Designing a minibinder against carbon monoxide dehydrogenase

The starting design is an 81-residue minibinder that lays two helices against carbon monoxide dehydrogenase from Candidatus Marsarchaeota group 2.

Target sequence, possibly a single domain of the enzyme: MGPEKTISGMIEVEAPPELVLNTIRNIANIERLAPGIQKVVWVDPLKSAARVLVNMKIGSISFEREVDITIKPLGEGAQIDSATYGLEFQALIRVTGFAGGSRIEYTVSGKPTSFAGRIVLDALGERVIQEFSRDFQVKLTSALSGV

Starting design: HLSPKEQKYLAPQEFLLKFLDKQVEKYVDEYLREHSGGGDEDSEESKEERQKVRDEFYEEAQEVIQELLEDIRKQLEKEEQ

Folding the sequences together gives this model.
């Protein structure tokens, strides 16, 4: 296929790790956790899934797309998955406790699952992944601050 | 002859189709480099192999690219309202 695009980051928050894990593993919080969501179409807590309307941009054209998102617990963290246009998007989150709160490490990636997906990922550009990661960091910090 | 909606749709369509062509040639080059080595690139057999690989890539990509173009068309129609 083609190369995936990946970016990692880290934040520290005062919230204890148990609270952080409960927050990031709860699909009902998806709009608070993920940037770019224009509307939540539905949430299914039993399947840990949601359908959301996201804003996408190719070149100078912005458009909206419904995508399904799932959250799974993973070790001391969570895995957030979605797919569209022959691309798989994933955020891997790991939470580590320390005396001042929690350290949250994340990796955001986009991986083509088809040749068409590679074309779409290349058209979106590396900047989209970088902007998503920065916005994700801001959202996580805001969602978990002051607890 | 073209409506305002059709004119606005042409630029993203042209961009994606040109981008598709560029990516197909790049991916075909990568594939053949990995699977053919330094054979005679100008032979009729090499040209036929390249075209077959190209056709397979276009066939695989076509449905998703059309889905993307339709989503862009829908967005442009919403902006016209």
């Amino acid at each position: 296929m083609g190369p995936e695009k990946t970016i990692s980051g880290m934040i520290e928050v005062e919230a204890p790790p148990e609270l952080v894990l409960n927050t990031i593993r709860n699909i009902a919080n998806i709009e608070r956790l993920a940037p770019g969501i224009q509307k939540v179409v539905w949430v299914d807590p039993l399947k840990s899934a949601a359908r959301v309307l996201v804003n996408m941009k190719i070149g100078s054209i912005s458009f909206e797309r419904e995508v399904d998102i799932t959250i799974k617990p993973l070790g001391e963290g969570a895995q957030i998955d979605s797919a569209t246009y022959g691309l798989e998007f994933q955020a891997l989150i790991r939470v580590t406790g320390f005396a001042g709160g929690s350290r949250i490490e994340y990796t955001v990636s986009g991986k083509p699952t088809s040749f068409a997906g590679r074309i779409v990922l290349d058209a979106l550009g590396e900047r989209v992944i970088q902007e998503f990661s920065r916005d994700f960091q801001v959202k996580l910090t805001s969602a978990l601050s002051g607890v | 002859h073209l409506s305002p909606k059709e004119q606005k749709y042409l630029a993203p369509q042209e961009f994606l189709l040109k981008f598709l062509d560029k990516q197909v040639e790049k991916y075909v080059d990568e594939y053949l480099r990995e699977h053919s080595g330094g054979g005679d690139e100008d032979s009729e057999e090499s040209k036929e192999e390249r075209q077959k690989v190209r056709d397979e890539f276009y066939e695989e990509a076509q449905e998703v690219i059309q889905e993307l173009l339709e989503d862009i068309r829908k967005q442009l129609e919403k902006e016209e309202q």

The binder's first helix runs along a target helix bearing F115, R118, I119 and A123, and reaches the target's strand residues I58 and I61. The second helix also meets F115, then crosses the target's Y85 and F63, forming salt bridges with R65 and E64. All structures and binding outcomes here are computed, and none has been tested by experiment.

Each design is made from, and compared with, the best so far, called the working design. Mutations are always in the binder.

1. The L68F variant is predicted to bind the target worse. L68 in the second helix rests against the target's I58, F63 and Y85, whereas the variant cannot be placed reliably. A rigid aromatic ring may fit this hydrophobic patch less well than leucine.

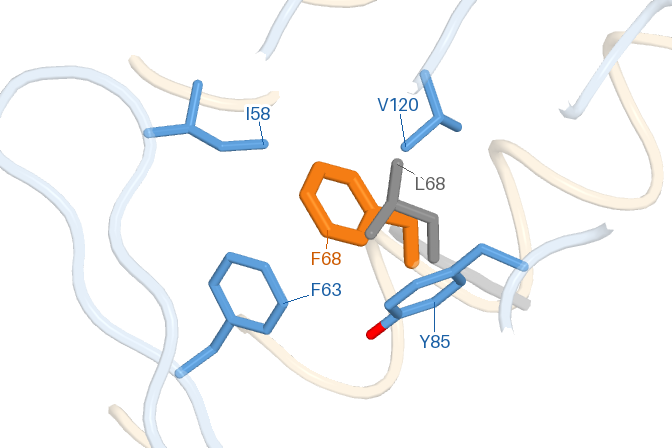
L68F beside target I58, F63, Y85 and V120, with the old side chain gray, the new one orange and target residues blue. These views use one predicted model apiece and draw its polar contacts as dashes; some don't hold up in repeat predictions, and the text doesn't count them.

2. With L20V included, the binder is expected to outbind the working design. Leucine and valine both touch the target's I119 from the first helix, so the contacts do not explain the gain. L20V is carried forward.

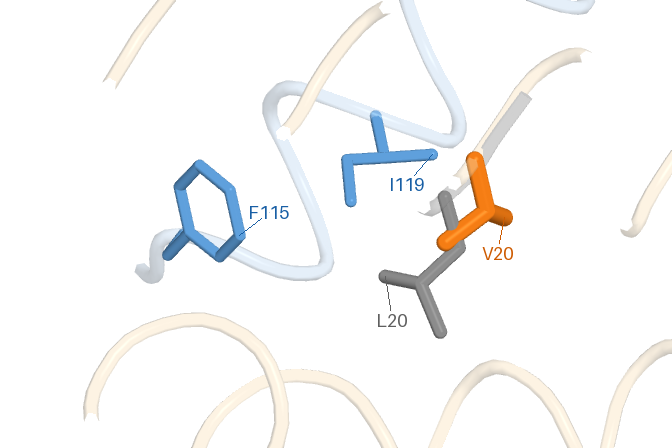
L20V near target F115 and I119.

3. E67M and L68M together weaken predicted binding. E67 forms a salt bridge with the target's R65 and touches Y85, while L68 occupies the neighboring hydrophobic patch. Methionine cannot supply the charge at 67, but the variant's position is uncertain and this design cannot separate the two effects.

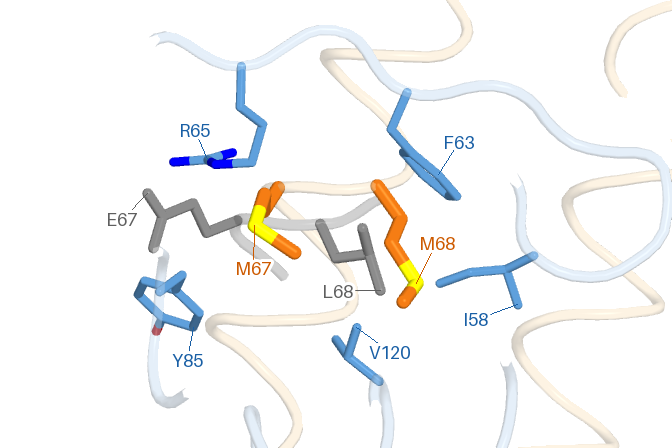
E67M and L68M with target I58, F63, R65 and Y85.

4. The variant with Y27Q and I72F is predicted to bind far worse. Y27 lies against the target's F115, R118 and I119 and hydrogen-bonds to D122, while I72 touches I61 and F63. No dependable arrangement emerges. Lost contact area at 27 or crowding at 72 could be responsible.

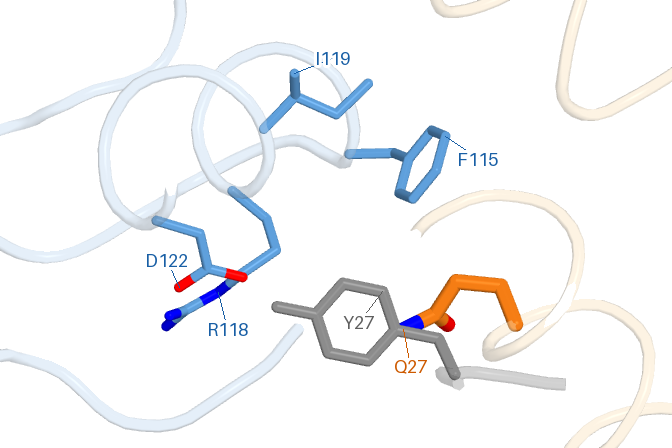
Y27Q with target F115, R118, I119 and D122.

5. With F15L and E67R, the binder is expected to underperform the working design. F15 touches the target's I58, and leucine offers less surface there. Arginine at 67 would face the target's R65 with a like charge instead of an opposite one. Either could matter, and the modelled complex is too uncertain to say which.

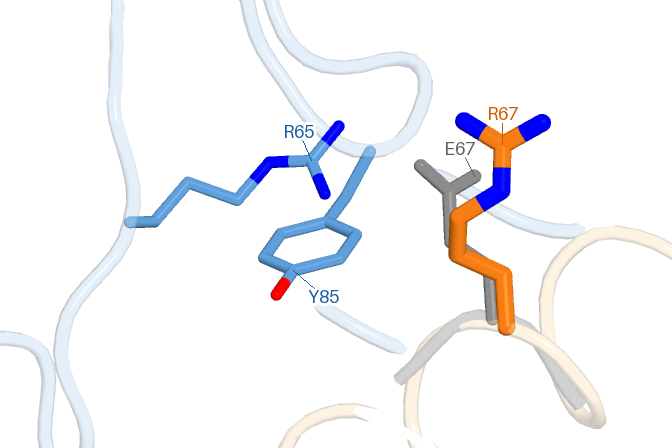
E67R near target R65 and Y85.

6. V64M weakens predicted binding. The second helix's V64 touches the target's Y85 and A116. Methionine keeps A116 and reaches I119 and V120, but leaves Y85. Elsewhere, binder F15 gains target G59 and I61, and binder F19 loses D122. The longer side chain may shift the binder, and its new contacts bring no net benefit. The working design keeps valine.

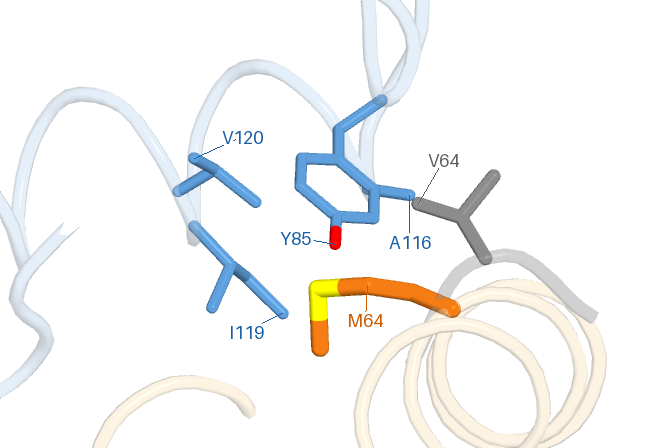
V64M among target Y85, A116, I119 and V120.

7. The E67M variant is predicted to bind worse, and its placement is unreliable. This isolates one mutation from design 3. Methionine could still lie against the target's Y85 but cannot form the salt bridge with R65, which suggests that the negative charge matters.

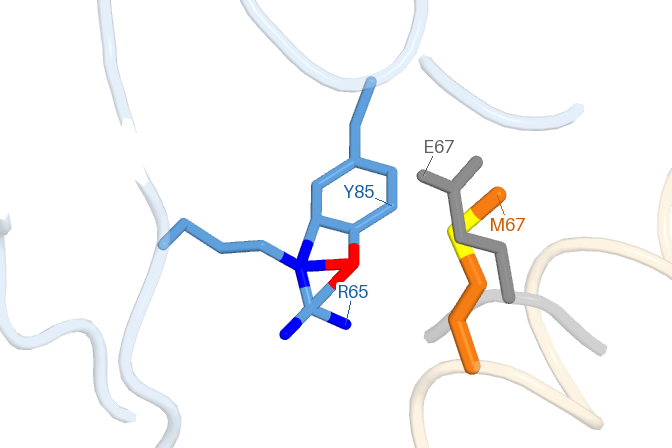
E67M beside target R65 and Y85.

8. With Q23L, the binder is expected to fall behind the working design. Q23 in the first helix only grazes the target's I119 and D122, yet the variant has no well-defined position. Leucine may be a poor neighbor for the charged D122, though such light contacts explain little.

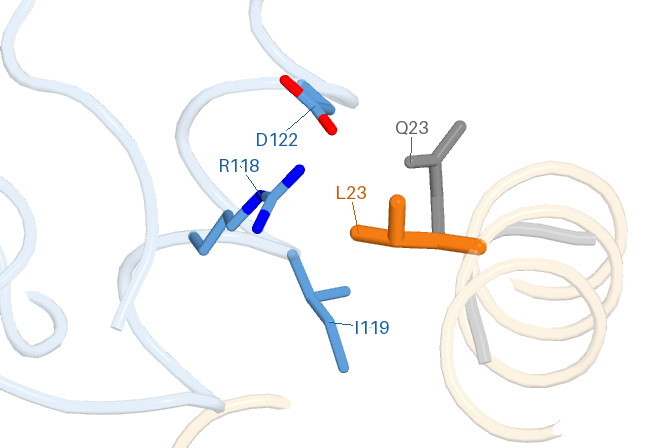
Q23L near target R118, I119 and D122.

9. L68E greatly weakens predicted binding, and no trustworthy complex is obtained. The mutation puts a carboxylate where leucine meets the target's I58, F63 and Y85. Stripping water from a charge among such side chains is costly, which may be why glutamate fares worse than phenylalanine did.

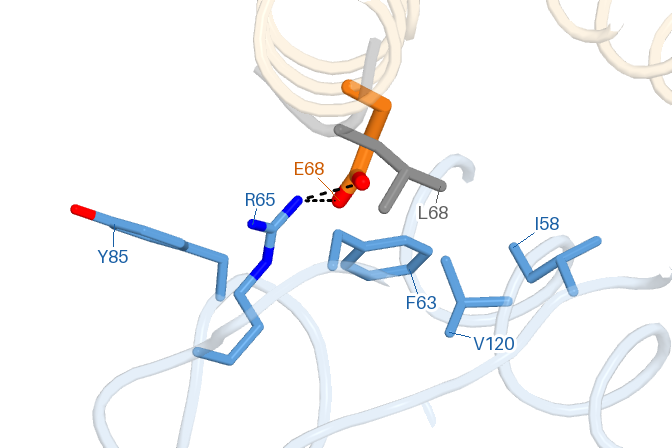
L68E with target I58, F63, R65 and Y85.

10. The variant with L68M and K78Y is predicted to bind worse. M68 retains leucine's partners on the target and adds V120. Near the end of the second helix, however, K78's salt bridge with the target's E64 disappears, and tyrosine finds no lasting partner. That loss is a plausible cause, but methionine may also contribute.

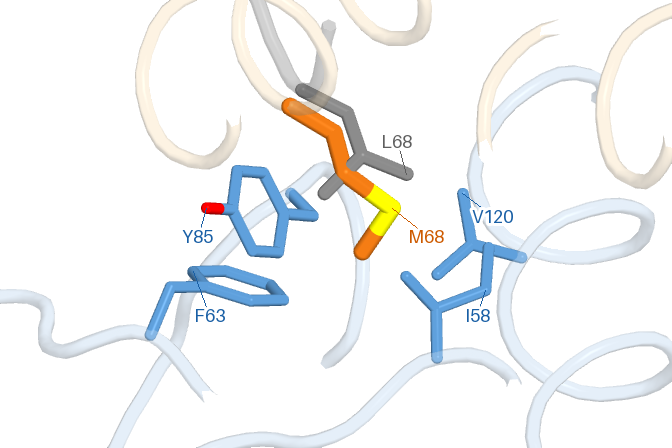
L68M among target I58, F63, Y85 and V120.

11. With D71H and K78N, the binder is expected to fall far short of the working design. D71 touches the target's F63, pairs with R65 and hydrogen-bonds to Y85, while K78 pairs with E64. The variant cannot be positioned with confidence. Removing both charges probably undermines this polar region, although their separate shares are unknown.

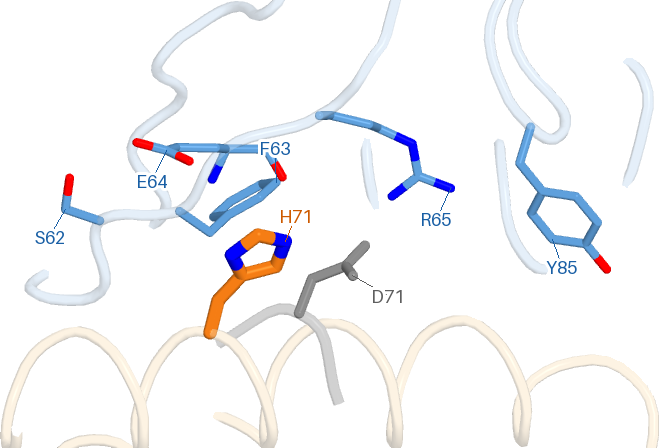
D71H near target F63, E64, R65 and Y85.

12. F57W and D71G greatly weaken predicted binding. Tryptophan enlarges the ring that meets the target's F115. Glycine removes the side chain that engages F63, R65 and Y85, and can destabilize a helix. The complex is again unresolved. Both designs that replace D71 fare badly, which suggests a role for it, but each carries another mutation.

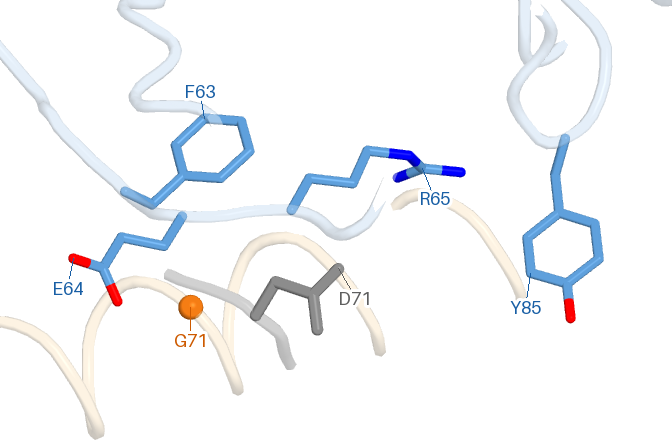
D71G beside target F63, R65 and Y85.

13. The variant with F19V and A61G is predicted to bind far better. In the first helix, V19 keeps the target's I119 and D122 but gives up A123. In the second, A61 rested on the target's F115, whereas glycine only brushes F115 and I119. Binder K22 gains a salt bridge with D122, F15 reaches A123, and Q23 meets F115. Meanwhile, binder P12 loses I61, L68 loses I58, and Y27 loses its hydrogen bond to D122. The smaller side chains may let the binder settle differently against the target helix, though neither can be credited alone. Both are carried forward.

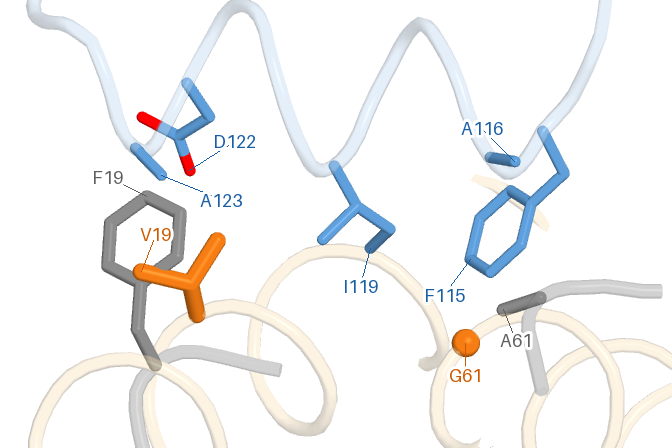
F19V and A61G with target F115, I119, D122 and A123.

14. With F15Y and Y27R, the binder is expected to outbind the working design. Y15 keeps the target's I58 and A123 and adds a hydrogen bond to the A123 backbone, a plausible source of the gain. R27 still touches F115 but brings a positive charge close to the target's R118, so it may be tolerated rather than helpful. Binder V19 and V64 gain A123 and V120 respectively, while E60 loses A116. Both mutations enter the working design, their separate effects unknown.

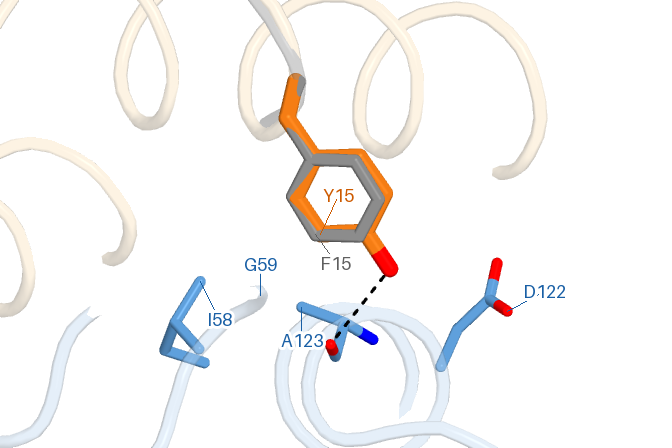
F15Y near target I58, G59, D122 and A123.

15. L68V and Q75L weaken predicted binding. V68 keeps the target's F63 and Y85 and picks up I58, and L75 touches F63 as glutamine did. Binder Y15 gains G59, while V64 loses V120. These small shifts do not readily explain the decline, though valine's lower helix propensity could contribute.

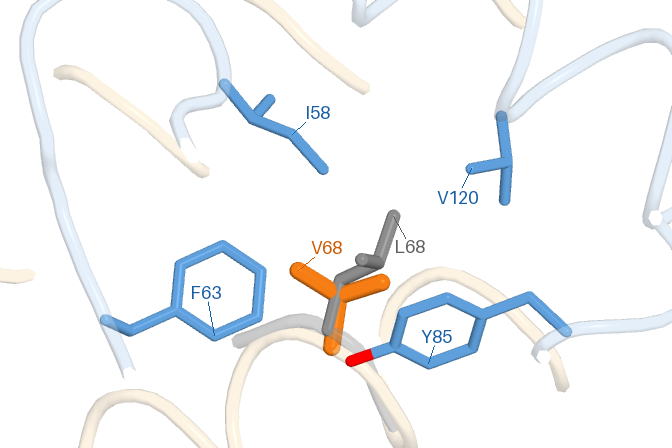
L68V with target I58, F63, Y85 and V120.

16. The variant with L16F and R27W is predicted to bind far worse. L16 touches the target's I58, and R27 lies against F115 near R118. Tryptophan would remove the like-charge pairing, but both mutations add bulky rings to the first helix, and the variant has no reliable placement. Crowding at either site is possible.

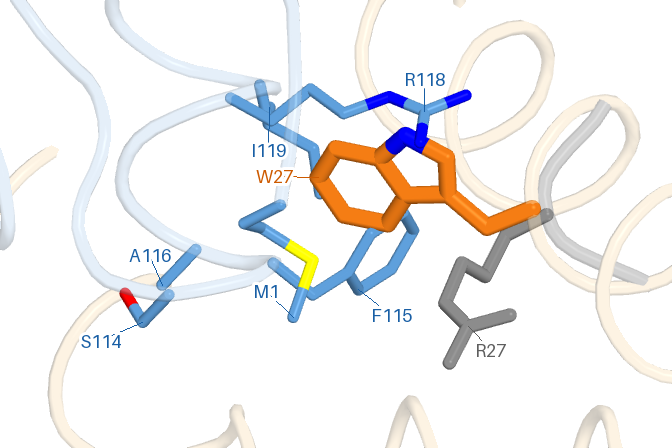
R27W, laid onto the working design's pose, near target F115, R118 and I119.

17. With K8R, the binder is expected to track the working design closely. Lysine and arginine both carry a positive charge and only skim the target's I61, consistent with a peripheral position. Binder L68 gains contact with V120, to no evident benefit. K8 stays.

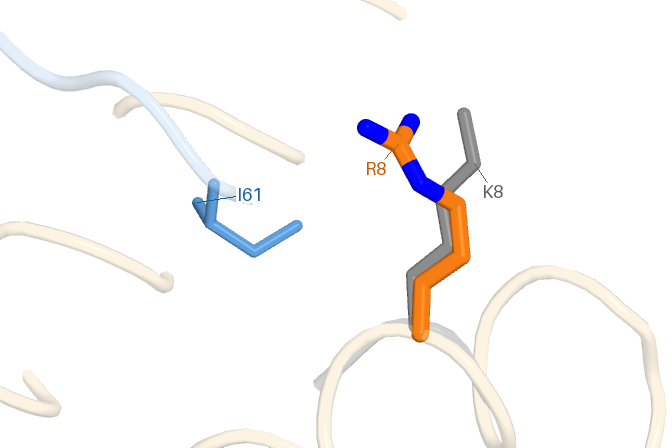
K8R beside target I61.

18. L16F greatly weakens predicted binding. Phenylalanine keeps leucine's contact with the target's I58 and adds A123, so lost contacts at this position are not the explanation. The ring may be too bulky for the space between target strand and helix. This mutation alone could account for design 16, leaving the effect of R27W unknown.

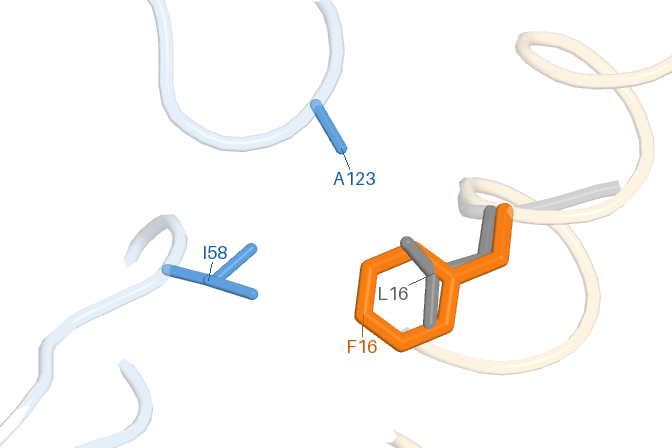
L16F with target I58 and A123.

19. The K26P variant is predicted to bind about as well. Lysine and proline alike make only marginal contact with the target's R118. Binder E60 gains contact with A116 and a hydrogen bond to the F115 backbone, while V64 loses V120. Proline usually disrupts helices, but no net penalty appears here. The mutation is not kept.

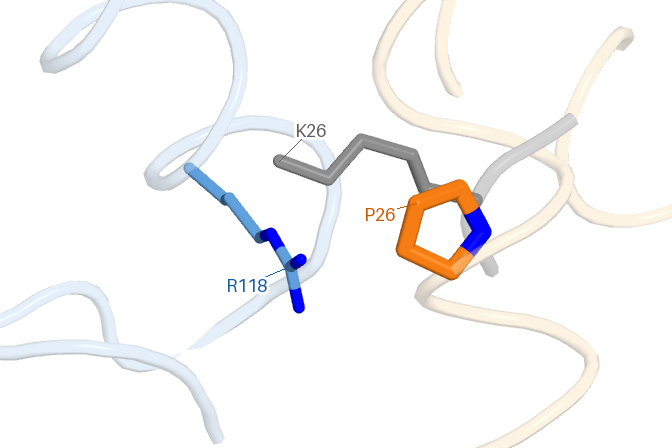
K26P near target R118.

The best overall is design 14, which carries F15Y, F19V, L20V, Y27R and A61G. Its interface is modelled with confidence, and it is predicted to bind far better than the starting design.

Final design: HLSPKEQKYLAPQEYLLKVVDKQVEKRVDEYLREHSGGGDEDSEESKEERQKVRDEFYEEGQEVIQELLEDIRKQLEKEEQ

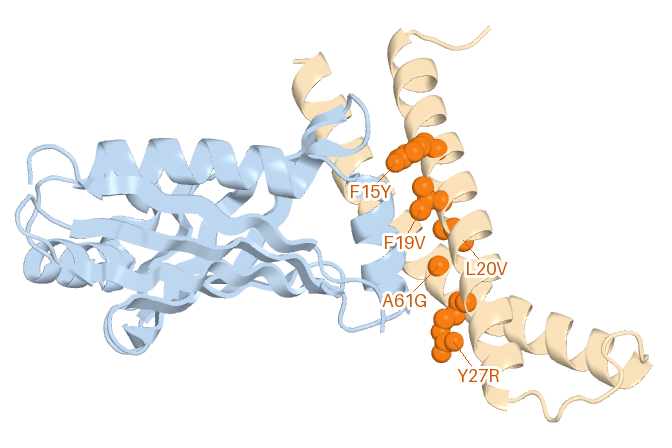
The final complex, with the target pale blue, the binder pale orange and side chains that differ from the start as orange spheres.

Against the target helix bearing F115, I119 and A123, the predictions favor compact binder residues: valine at 20 and 64, and valine at 19 paired with glycine at 61. Binder V24 and F57 help cover F115. Near the target's I58, they favor leucine over phenylalanine at 16. Tyrosine at 15, gained together with R27, offers a hydrogen bond to the target backbone. Against the target's F63 and Y85, no tested replacement improves on binder L68, and I72 covers the adjoining I61 and F63.

Around these hydrophobic contacts, the predictions favor complementary polar groups. Binder E67 and D71 pair with the target's R65, K78 with E64, K22 with D122, and E30 with R118, while Q23 hydrogen-bonds to R118 and D122. Of these, only E67 and Q23 are tested by single mutations. The changes to avoid are added bulk at 16 or 64, a ring or especially a negative charge at 68, leucine at 23, and loss of the acidic side chains facing R65.